# Mutating a nanobody against a DUF2007 domain protein

The target, a DUF2007 domain-containing protein from the Bacteroidota/Chlorobiota group: MAKNNQPKTVLASRNTSIISVAESLLNDAGIIYQISKNGVTEIQVTGDENILNARKILIDLEELDFHDNR

The starting binder, a 123-residue nanobody: QVQLVESGGGLVQAGGSLRLSCAASGFTSGIKLYGWYRQAPGKEREFVAAILSSTGSTYYADSVKGRFTISRDNAKNTVYLQMNSLKPEDTAVYYCAVYEISVGEYPRSSKYWGQGTQVTVSS

Folding the sequences together gives this model.
Amino acid sequence: MAKNNQPKTVLASRNTSIISVAESLLNDAGIIYQISKNGVTEIQVTGDENILNARKILIDLEELDFHDNR
Amino acid sequence: QVQLVESGGGLVQAGGSLRLSCAASGFTSGIKLYGWYRQAPGKEREFVAAILSSTGSTYYADSVKGRFTISRDNAKNTVYLQMNSLKPEDTAVYYCAVYEISVGEYPRSSKYWGQGTQVTVSS
């Protein structure tokens, strides 16, 4: 059985464009992620180094003002 | 030195077309998301379109879907916004933006903005 390594959320948004861009950036960086929906869409990453790197890559993404409803 | 230079703006009749260009220079290696934003007088800057350079994936604001097309010339490091079926409400200063990430031991992100190009659509 795999090690019990809890995923942690690195981005949560209702903006599907932000989520889609974030997924592409993590894929390009080689960071494995999973999607969880709990009222909003959450991108989750496992492993302390991967979590840190994902957060640094995504830190300013929502400042790009993508708007899901417009 | 990083530079973003927009061009192609102007005055056009409603229903007309314009093509904006954004020439990007001085960027180091890294993953790039190119974007177009616009700001009309008295309004907040809003997202228009984006393209991810590594995959070509595109994203559009609902207000421009079907009318505007973002594209990228890989050889020229230039991003375009083809604007068709223009409406008076598309009148704004249009800004090119780049979200650059570096990957490796110390990942980071940086945002860059151009100075803008005016688009005016007369009724």

The site considered here was helical, formed by one stretch of the target from Ser17 to Ala29 and another from Glu49 to Leu64, with a mix of aliphatic, polar and charged side chains. Residues are numbered sequentially along each chain, not by an antibody scheme. Every structure and binding outcome below was computed, and none was measured.

Each round mutated the current lead, meaning the best design so far. At the outset this was the starting nanobody, which could not be placed on the target with confidence.

## The three CDR loops

Round 1 paired I31T in CDR1 with S109N in CDR3, and the variant looked like a worse binder than the current lead in the prediction. Threonine made position 31 smaller and more polar, while asparagine put an amide at 109. Neither design had a reliable pose, so contacts could not explain the decline.

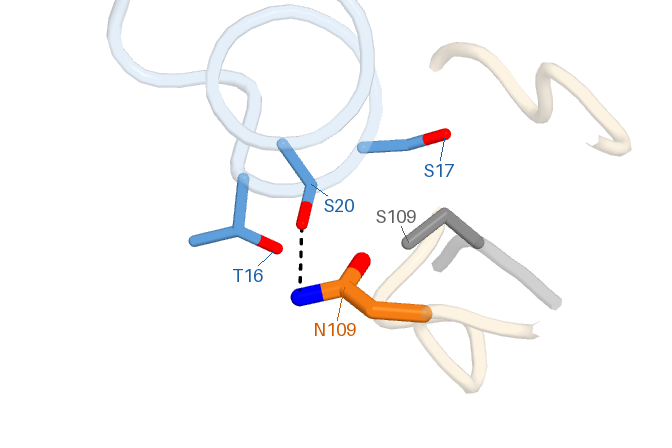
S109N near the target's Thr16, Ser17 and Ser20, with the old binder laid onto the new pose, the old side chain gray, the new one orange and target residues blue. In every panel, a dashed line is a polar contact in that particular model; the discussion ignores those that don't recur across predictions.

In round 2, I31Y with T55N in CDR2 conferred diminished predicted binding, judged against the current lead. An aromatic ring at 31 and an amide at 55 left the placement uncertain, and both were dropped.

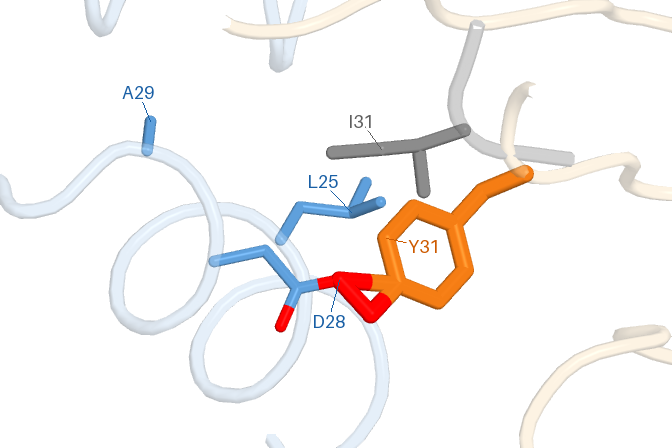
I31Y with the target's Leu25, Asp28 and Ala29.

Round 3 combined S54R in CDR2 with S109G, giving a weaker modelled binder. One serine became long and positive and the other lost its side chain, but there was still no trustworthy interface to interpret.

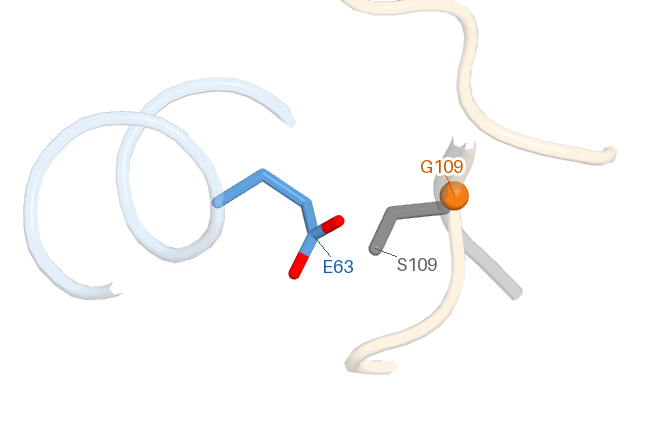
S109G and the target's Glu63, with the old binder laid onto the new pose.

As for Y59F in round 4, it was predicted to bind the target worse. This CDR2 mutation removed only the hydroxyl, keeping the ring, and the pose stayed unresolved.

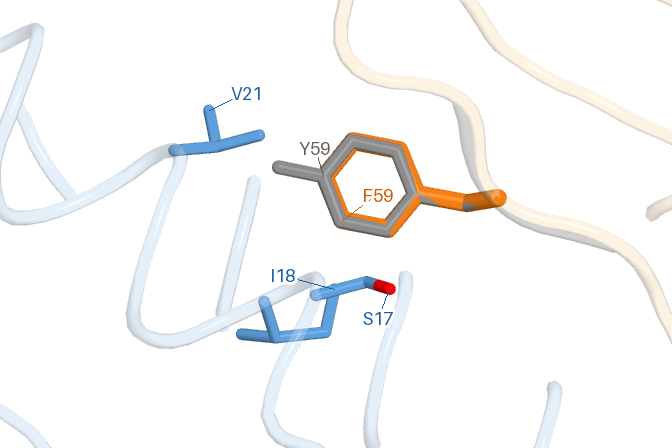
Y59F and the target's Ser17, Ile18 and Val21, with the old binder laid onto the new pose.

Round 5 tried I31L with Y99F in CDR3, and the computed binding was likely looser than the current lead's. These conservative hydrophobic changes gave no dependable pose either, so the starting sequence remained the lead.

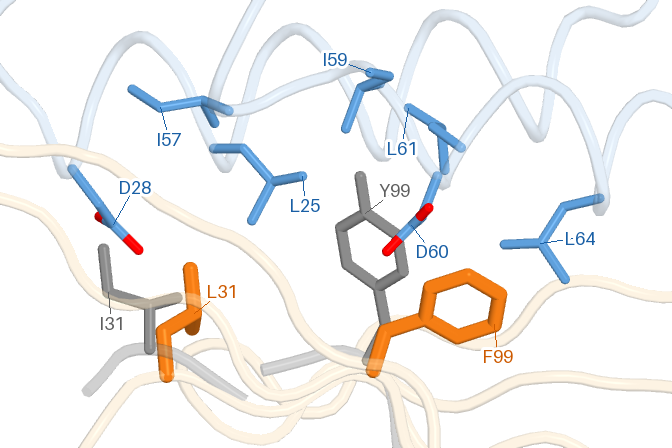
Y99F and I31L with the target's Leu25, Asp28, Ile57, Ile59, Asp60, Leu61 and Leu64.

Round 6 brought Y59I and K111R, and affinity in silico improved over the current lead. A credible pose now emerged. The binder's Ile59 in CDR2 rested against the target's Ser17, Ile18 and Val21, while Arg111 in CDR3 formed a salt bridge with the target's Glu63. A branched aliphatic side chain plausibly suited that largely nonpolar patch better than a ring, though the two mutations' contributions could not be separated. Both were carried forward.

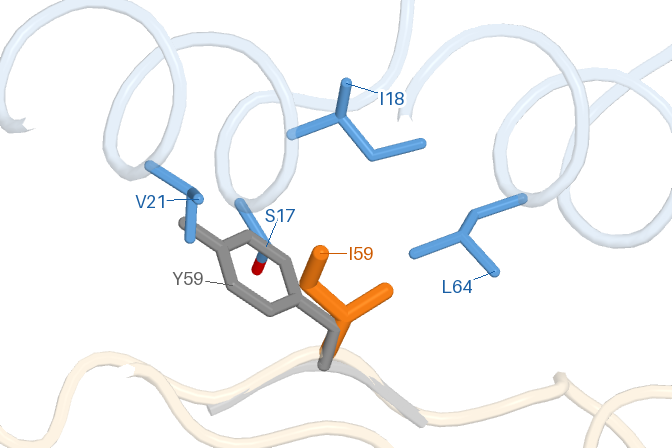
Y59I and the target's Ser17, Ile18, Val21 and Leu64, with the old binder laid onto the new pose.

## CDR3 and the polar positions of CDR2

In round 7, the CDR3 variant P107V looked like a better binder in the model and became the current lead. Valine lay against the target's Asn53 and Ile57, as proline had, but the pose shifted. The binder's Ile31 reached the target's Ala29, its Leu52 met the target's Ser24, and its Tyr99 hydrogen-bonded to the backbone of the target's Lys56. Its Ile101 lost the target's Leu25. Removing proline's backbone constraint may have let the loop settle more comfortably.

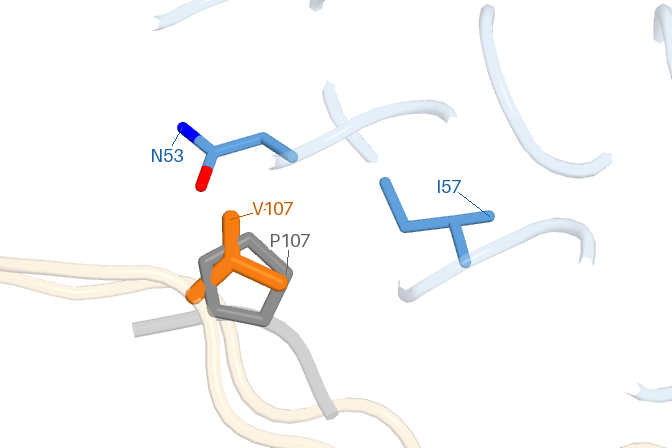
P107V with the target's Asn53 and Ile57.

Round 8 introduced S57N and S109R, which together conferred improved predicted binding. In CDR2, Ser57 had only grazed the target's Ser20 and Val21, whereas the longer Asn57 hydrogen-bonded to its Ser20 and Ser24. In CDR3, Ser109 had just brushed the target's Lys56. Arg109 hydrogen-bonded to that residue's backbone, leaned on the target's Ile59 and formed a salt bridge with its Asp60. Both serines had apparently been too short to engage these partners, and both replacements were kept.

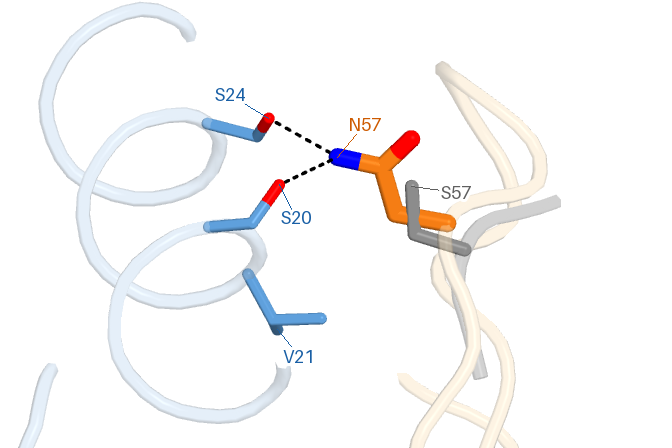
S57N with the target's Ser20, Val21 and Ser24.

Round 9 combined S54A with R111G, producing a far weaker binder by prediction. In the lead, Ser54 hydrogen-bonded to the target's Asp28, and Arg111 paired with its Asp60 and Glu63. Neither replacement could make those side-chain interactions, and the pose became unreliable. Losing partners for three acidic residues was a likely cause, although either mutation might have dominated.

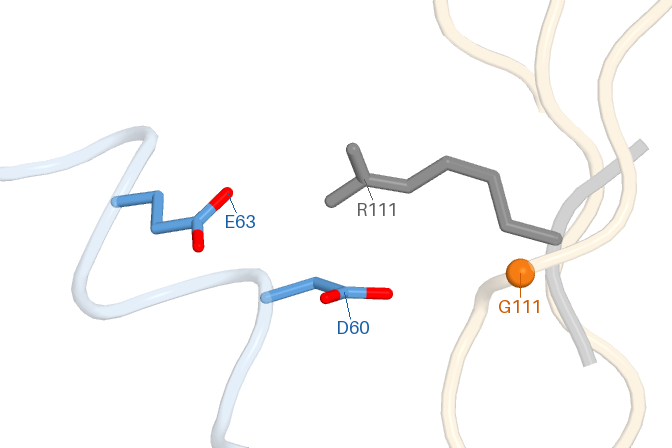
R111G with the target's Asp60 and Glu63.

With Y99L in round 10, the nanobody was expected to bind the target better, and the mutation was retained. Tyrosine and leucine both sat against the target's Asp60, so the contacts did not explain the gain. The aromatic ring was evidently dispensable in this pose.

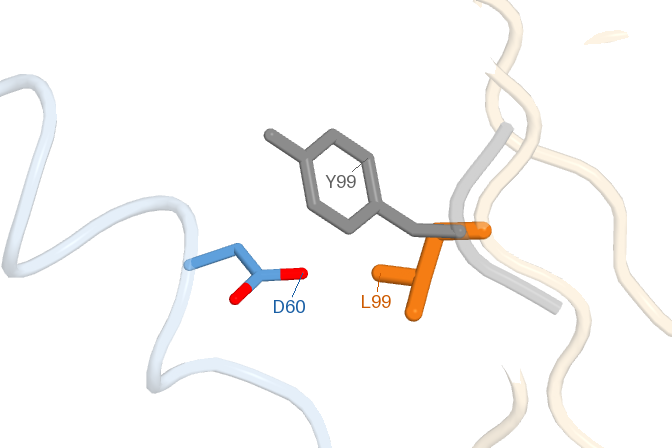
Y99L with the target's Asp60.

Round 11 tried S54R with N57S, and computed binding was likely far looser than the current lead's. Arg54 replaced serine's hydrogen bond to the target's Asp28 with packing and a salt bridge. Ser57, however, gave up asparagine's hydrogen bonds to the target's Ser20 (side chain and backbone) and Ser24, keeping only glancing contact there and at Val21. The binder's Leu52 also lost the target's Leu25. The new salt bridge may have failed to repay those losses, or arginine may itself have fitted poorly.

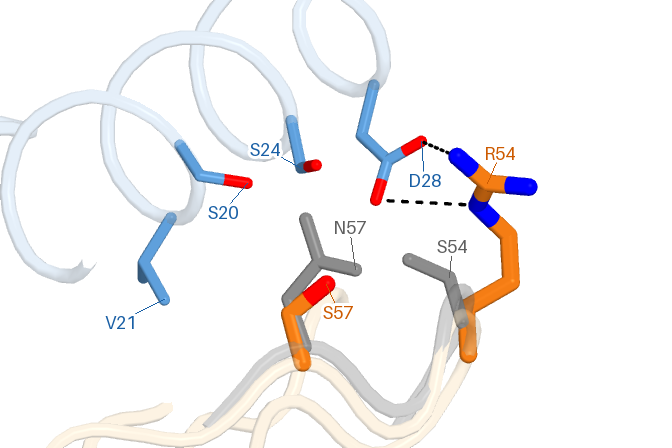
N57S and S54R with the target's Ser20, Val21, Ser24 and Asp28.

## Side-chain size in and around CDR2

Round 12 paired L52W with V107P, and affinity in silico declined sharply. In CDR2, Leu52 had sat against the target's Ser24 and Leu25. The variant adopted a different pose, with Trp52 against the target's Asp60 and Leu64 and hydrogen-bonded to its Glu63. Pro107 made no lasting contact, where valine had met the target's Asn53, Lys56 and Ile57. Tryptophan's bulk, proline's rigidity or both could have displaced the binder, and the lead stood.

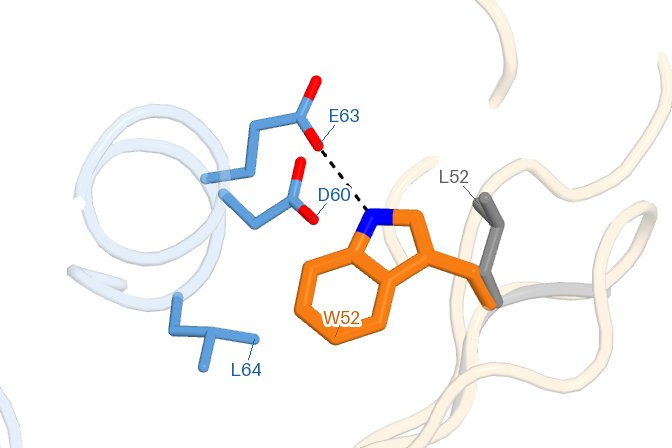
L52W and the target's Asp60, Glu63 and Leu64, with the old binder laid onto the new pose.

In round 13, the variant carrying Y34S in CDR1 and T58A in CDR2 looked like a worse binder in the prediction. Position 34 had no persistent target contact either way, and both residues at 58 merely skimmed the target's Ser17 and Val21. The contacts offered no explanation, though the larger side chains may have supported the nanobody's own loops.

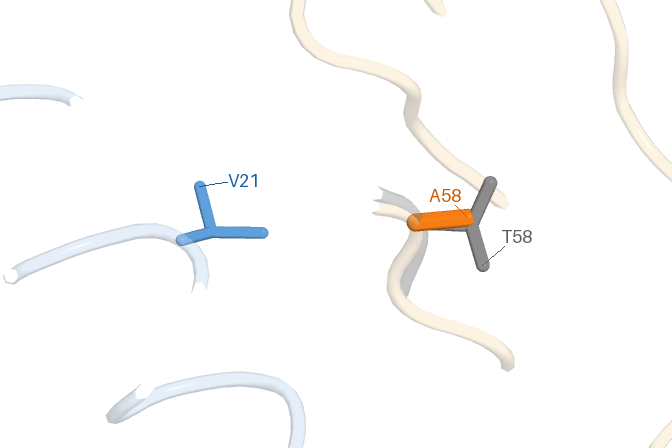
T58A with the target's Val21.

Judged against the current lead, L52A with Y106G in round 14 conferred improved modelled binding. Ala52 gave up leucine's packing against the target's Ser24 and Leu25, only brushing its Val21 and Ser24. In CDR3, Gly106 lightly touched the target's Asn53, whereas tyrosine had made no consistent contact.

Nearby, the binder's Thr55 gained packing and a hydrogen bond with the target's Ser24, and the backbone of its Val107 bonded to the target's Asn53. The binder's Ile31 lost the target's Asp28 and Ala29, and its Leu99 eased away from the target's Asp60. Trimming bulk may have let neighboring polar groups approach, and the pair was carried forward.

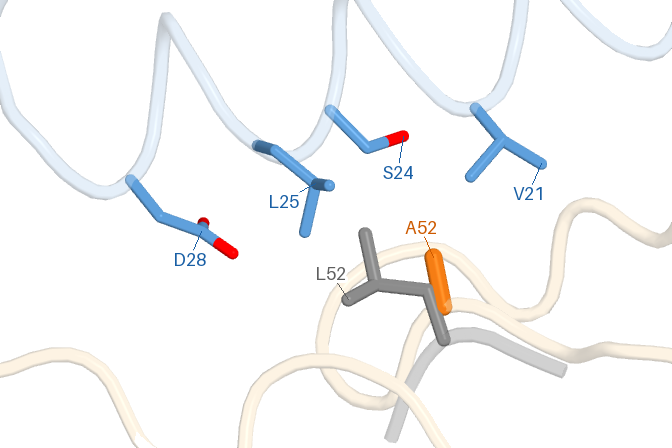
L52A with the target's Val21, Ser24, Leu25 and Asp28.

Round 15 introduced I59P and L99P, making a far weaker predicted binder with no reliable pose. The binder's Ile59 had covered the target's Ser17, Ile18 and Val21, while its Leu99 had only light contact with the target's Leu25, Ile57 and Asp60. Proline lacks a backbone NH and restricts the chain, so either substitution could have distorted the strand supporting its loop, besides changing the packing.

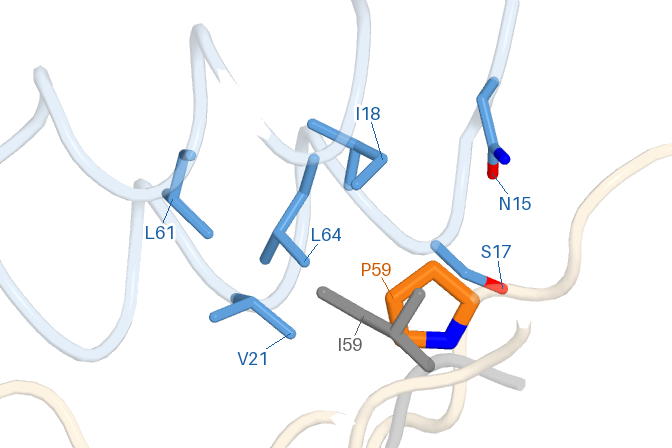
I59P with the target's Asn15, Ser17, Ile18, Val21, Leu61 and Leu64.

## CDR1 and CDR3 against the helices

As for L33Y in round 16, it was predicted to bind worse. In CDR1, Leu33 had lain just within reach of the target's Val21, Leu25 and Leu61, and tyrosine pressed against them properly. The binder's Ile31 regained the target's Asp28 and Ala29, and its Asn57 met the target's Val21, but its Arg111 stopped packing against the target's Asp60. More contact did not mean a better design, perhaps because the ring crowded this patch or buried its hydroxyl without a partner.

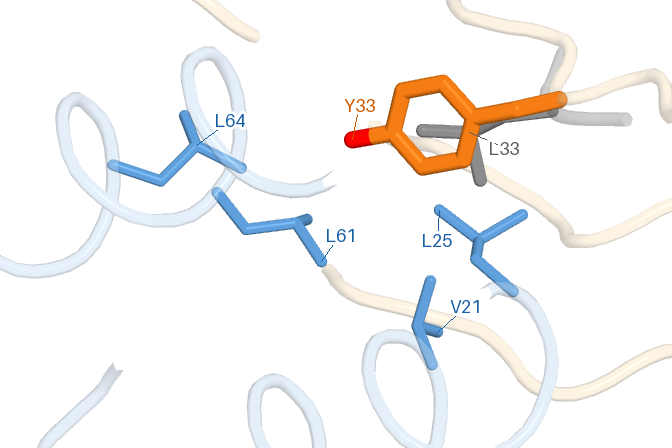
L33Y with the target's Val21, Leu25, Leu61 and Leu64.

Round 17 tried V107L, and computed binding was likely on par with the current lead, which stayed in place. Leucine preserved the packing against the target's Asn53, Lys56 and Ile57 and the backbone hydrogen bond to Lys56, but lost the one to Asn53. The binder's Arg109 regained its bond to the backbone of the target's Lys56, while its Val103 left the target's Ala29. These changes appeared to cancel.

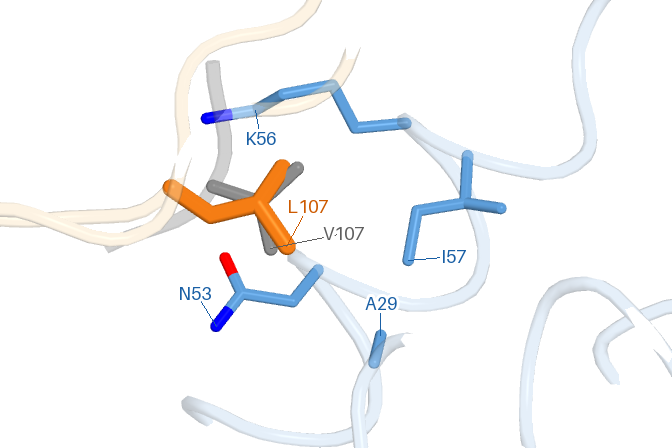
V107L with the target's Ala29, Asn53, Lys56 and Ile57.

## The interface as a whole

The best design came from round 14 and carried L52A, S57N, Y59I, Y99L, Y106G, P107V, S109R and K111R. It was predicted to bind far better than the start, with a confidently modelled interface.

Its sequence: QVQLVESGGGLVQAGGSLRLSCAASGFTSGIKLYGWYRQAPGKEREFVAAIASSTGNTIYADSVKGRFTISRDNAKNTVYLQMNSLKPEDTAVYYCAVLEISVGEGVRRSRYWGQGTQVTVSS

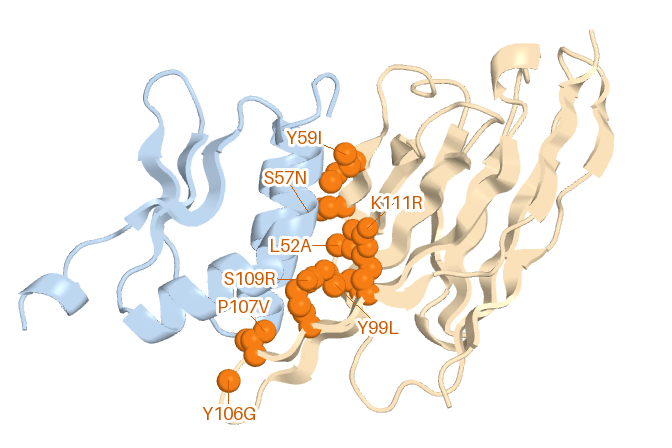
The whole final complex, with the target pale blue, the binder pale orange and side chains that differ from the start as orange spheres.

Along the target's first helical stretch, the predictions favored a branched aliphatic residue at binder position 59, against the target's Ser17, Ile18 and Val21. Beside it they favored compact hydrogen-bonding side chains: Asn57 for the target's Ser20 and Ser24, Thr55 for its Ser24, and Ser54 for its Asp28. The binder's Lys32 and Val103 covered the target's Asp28 and Ala29.

Along the second stretch, they favored valine or leucine at binder position 107, against the target's Asn53, Lys56 and Ile57, and arginines at 109 and 111 to pair with the target's Asp60. The binder's Ile101 and framework Phe47 added nonpolar contact with the target's Ile57 and Leu64, respectively. Leucine was preferred to tyrosine at binder position 99, and small residues at 52 and 106 did well as a pair.

The clearest things to avoid were proline at binder position 107 and tyrosine at 33, each compared on its own. On the less certain evidence of paired mutations, the predictions also argued against tryptophan at 52, prolines at 59 and 99, and removing the polar side chains at 54, 57 and 111.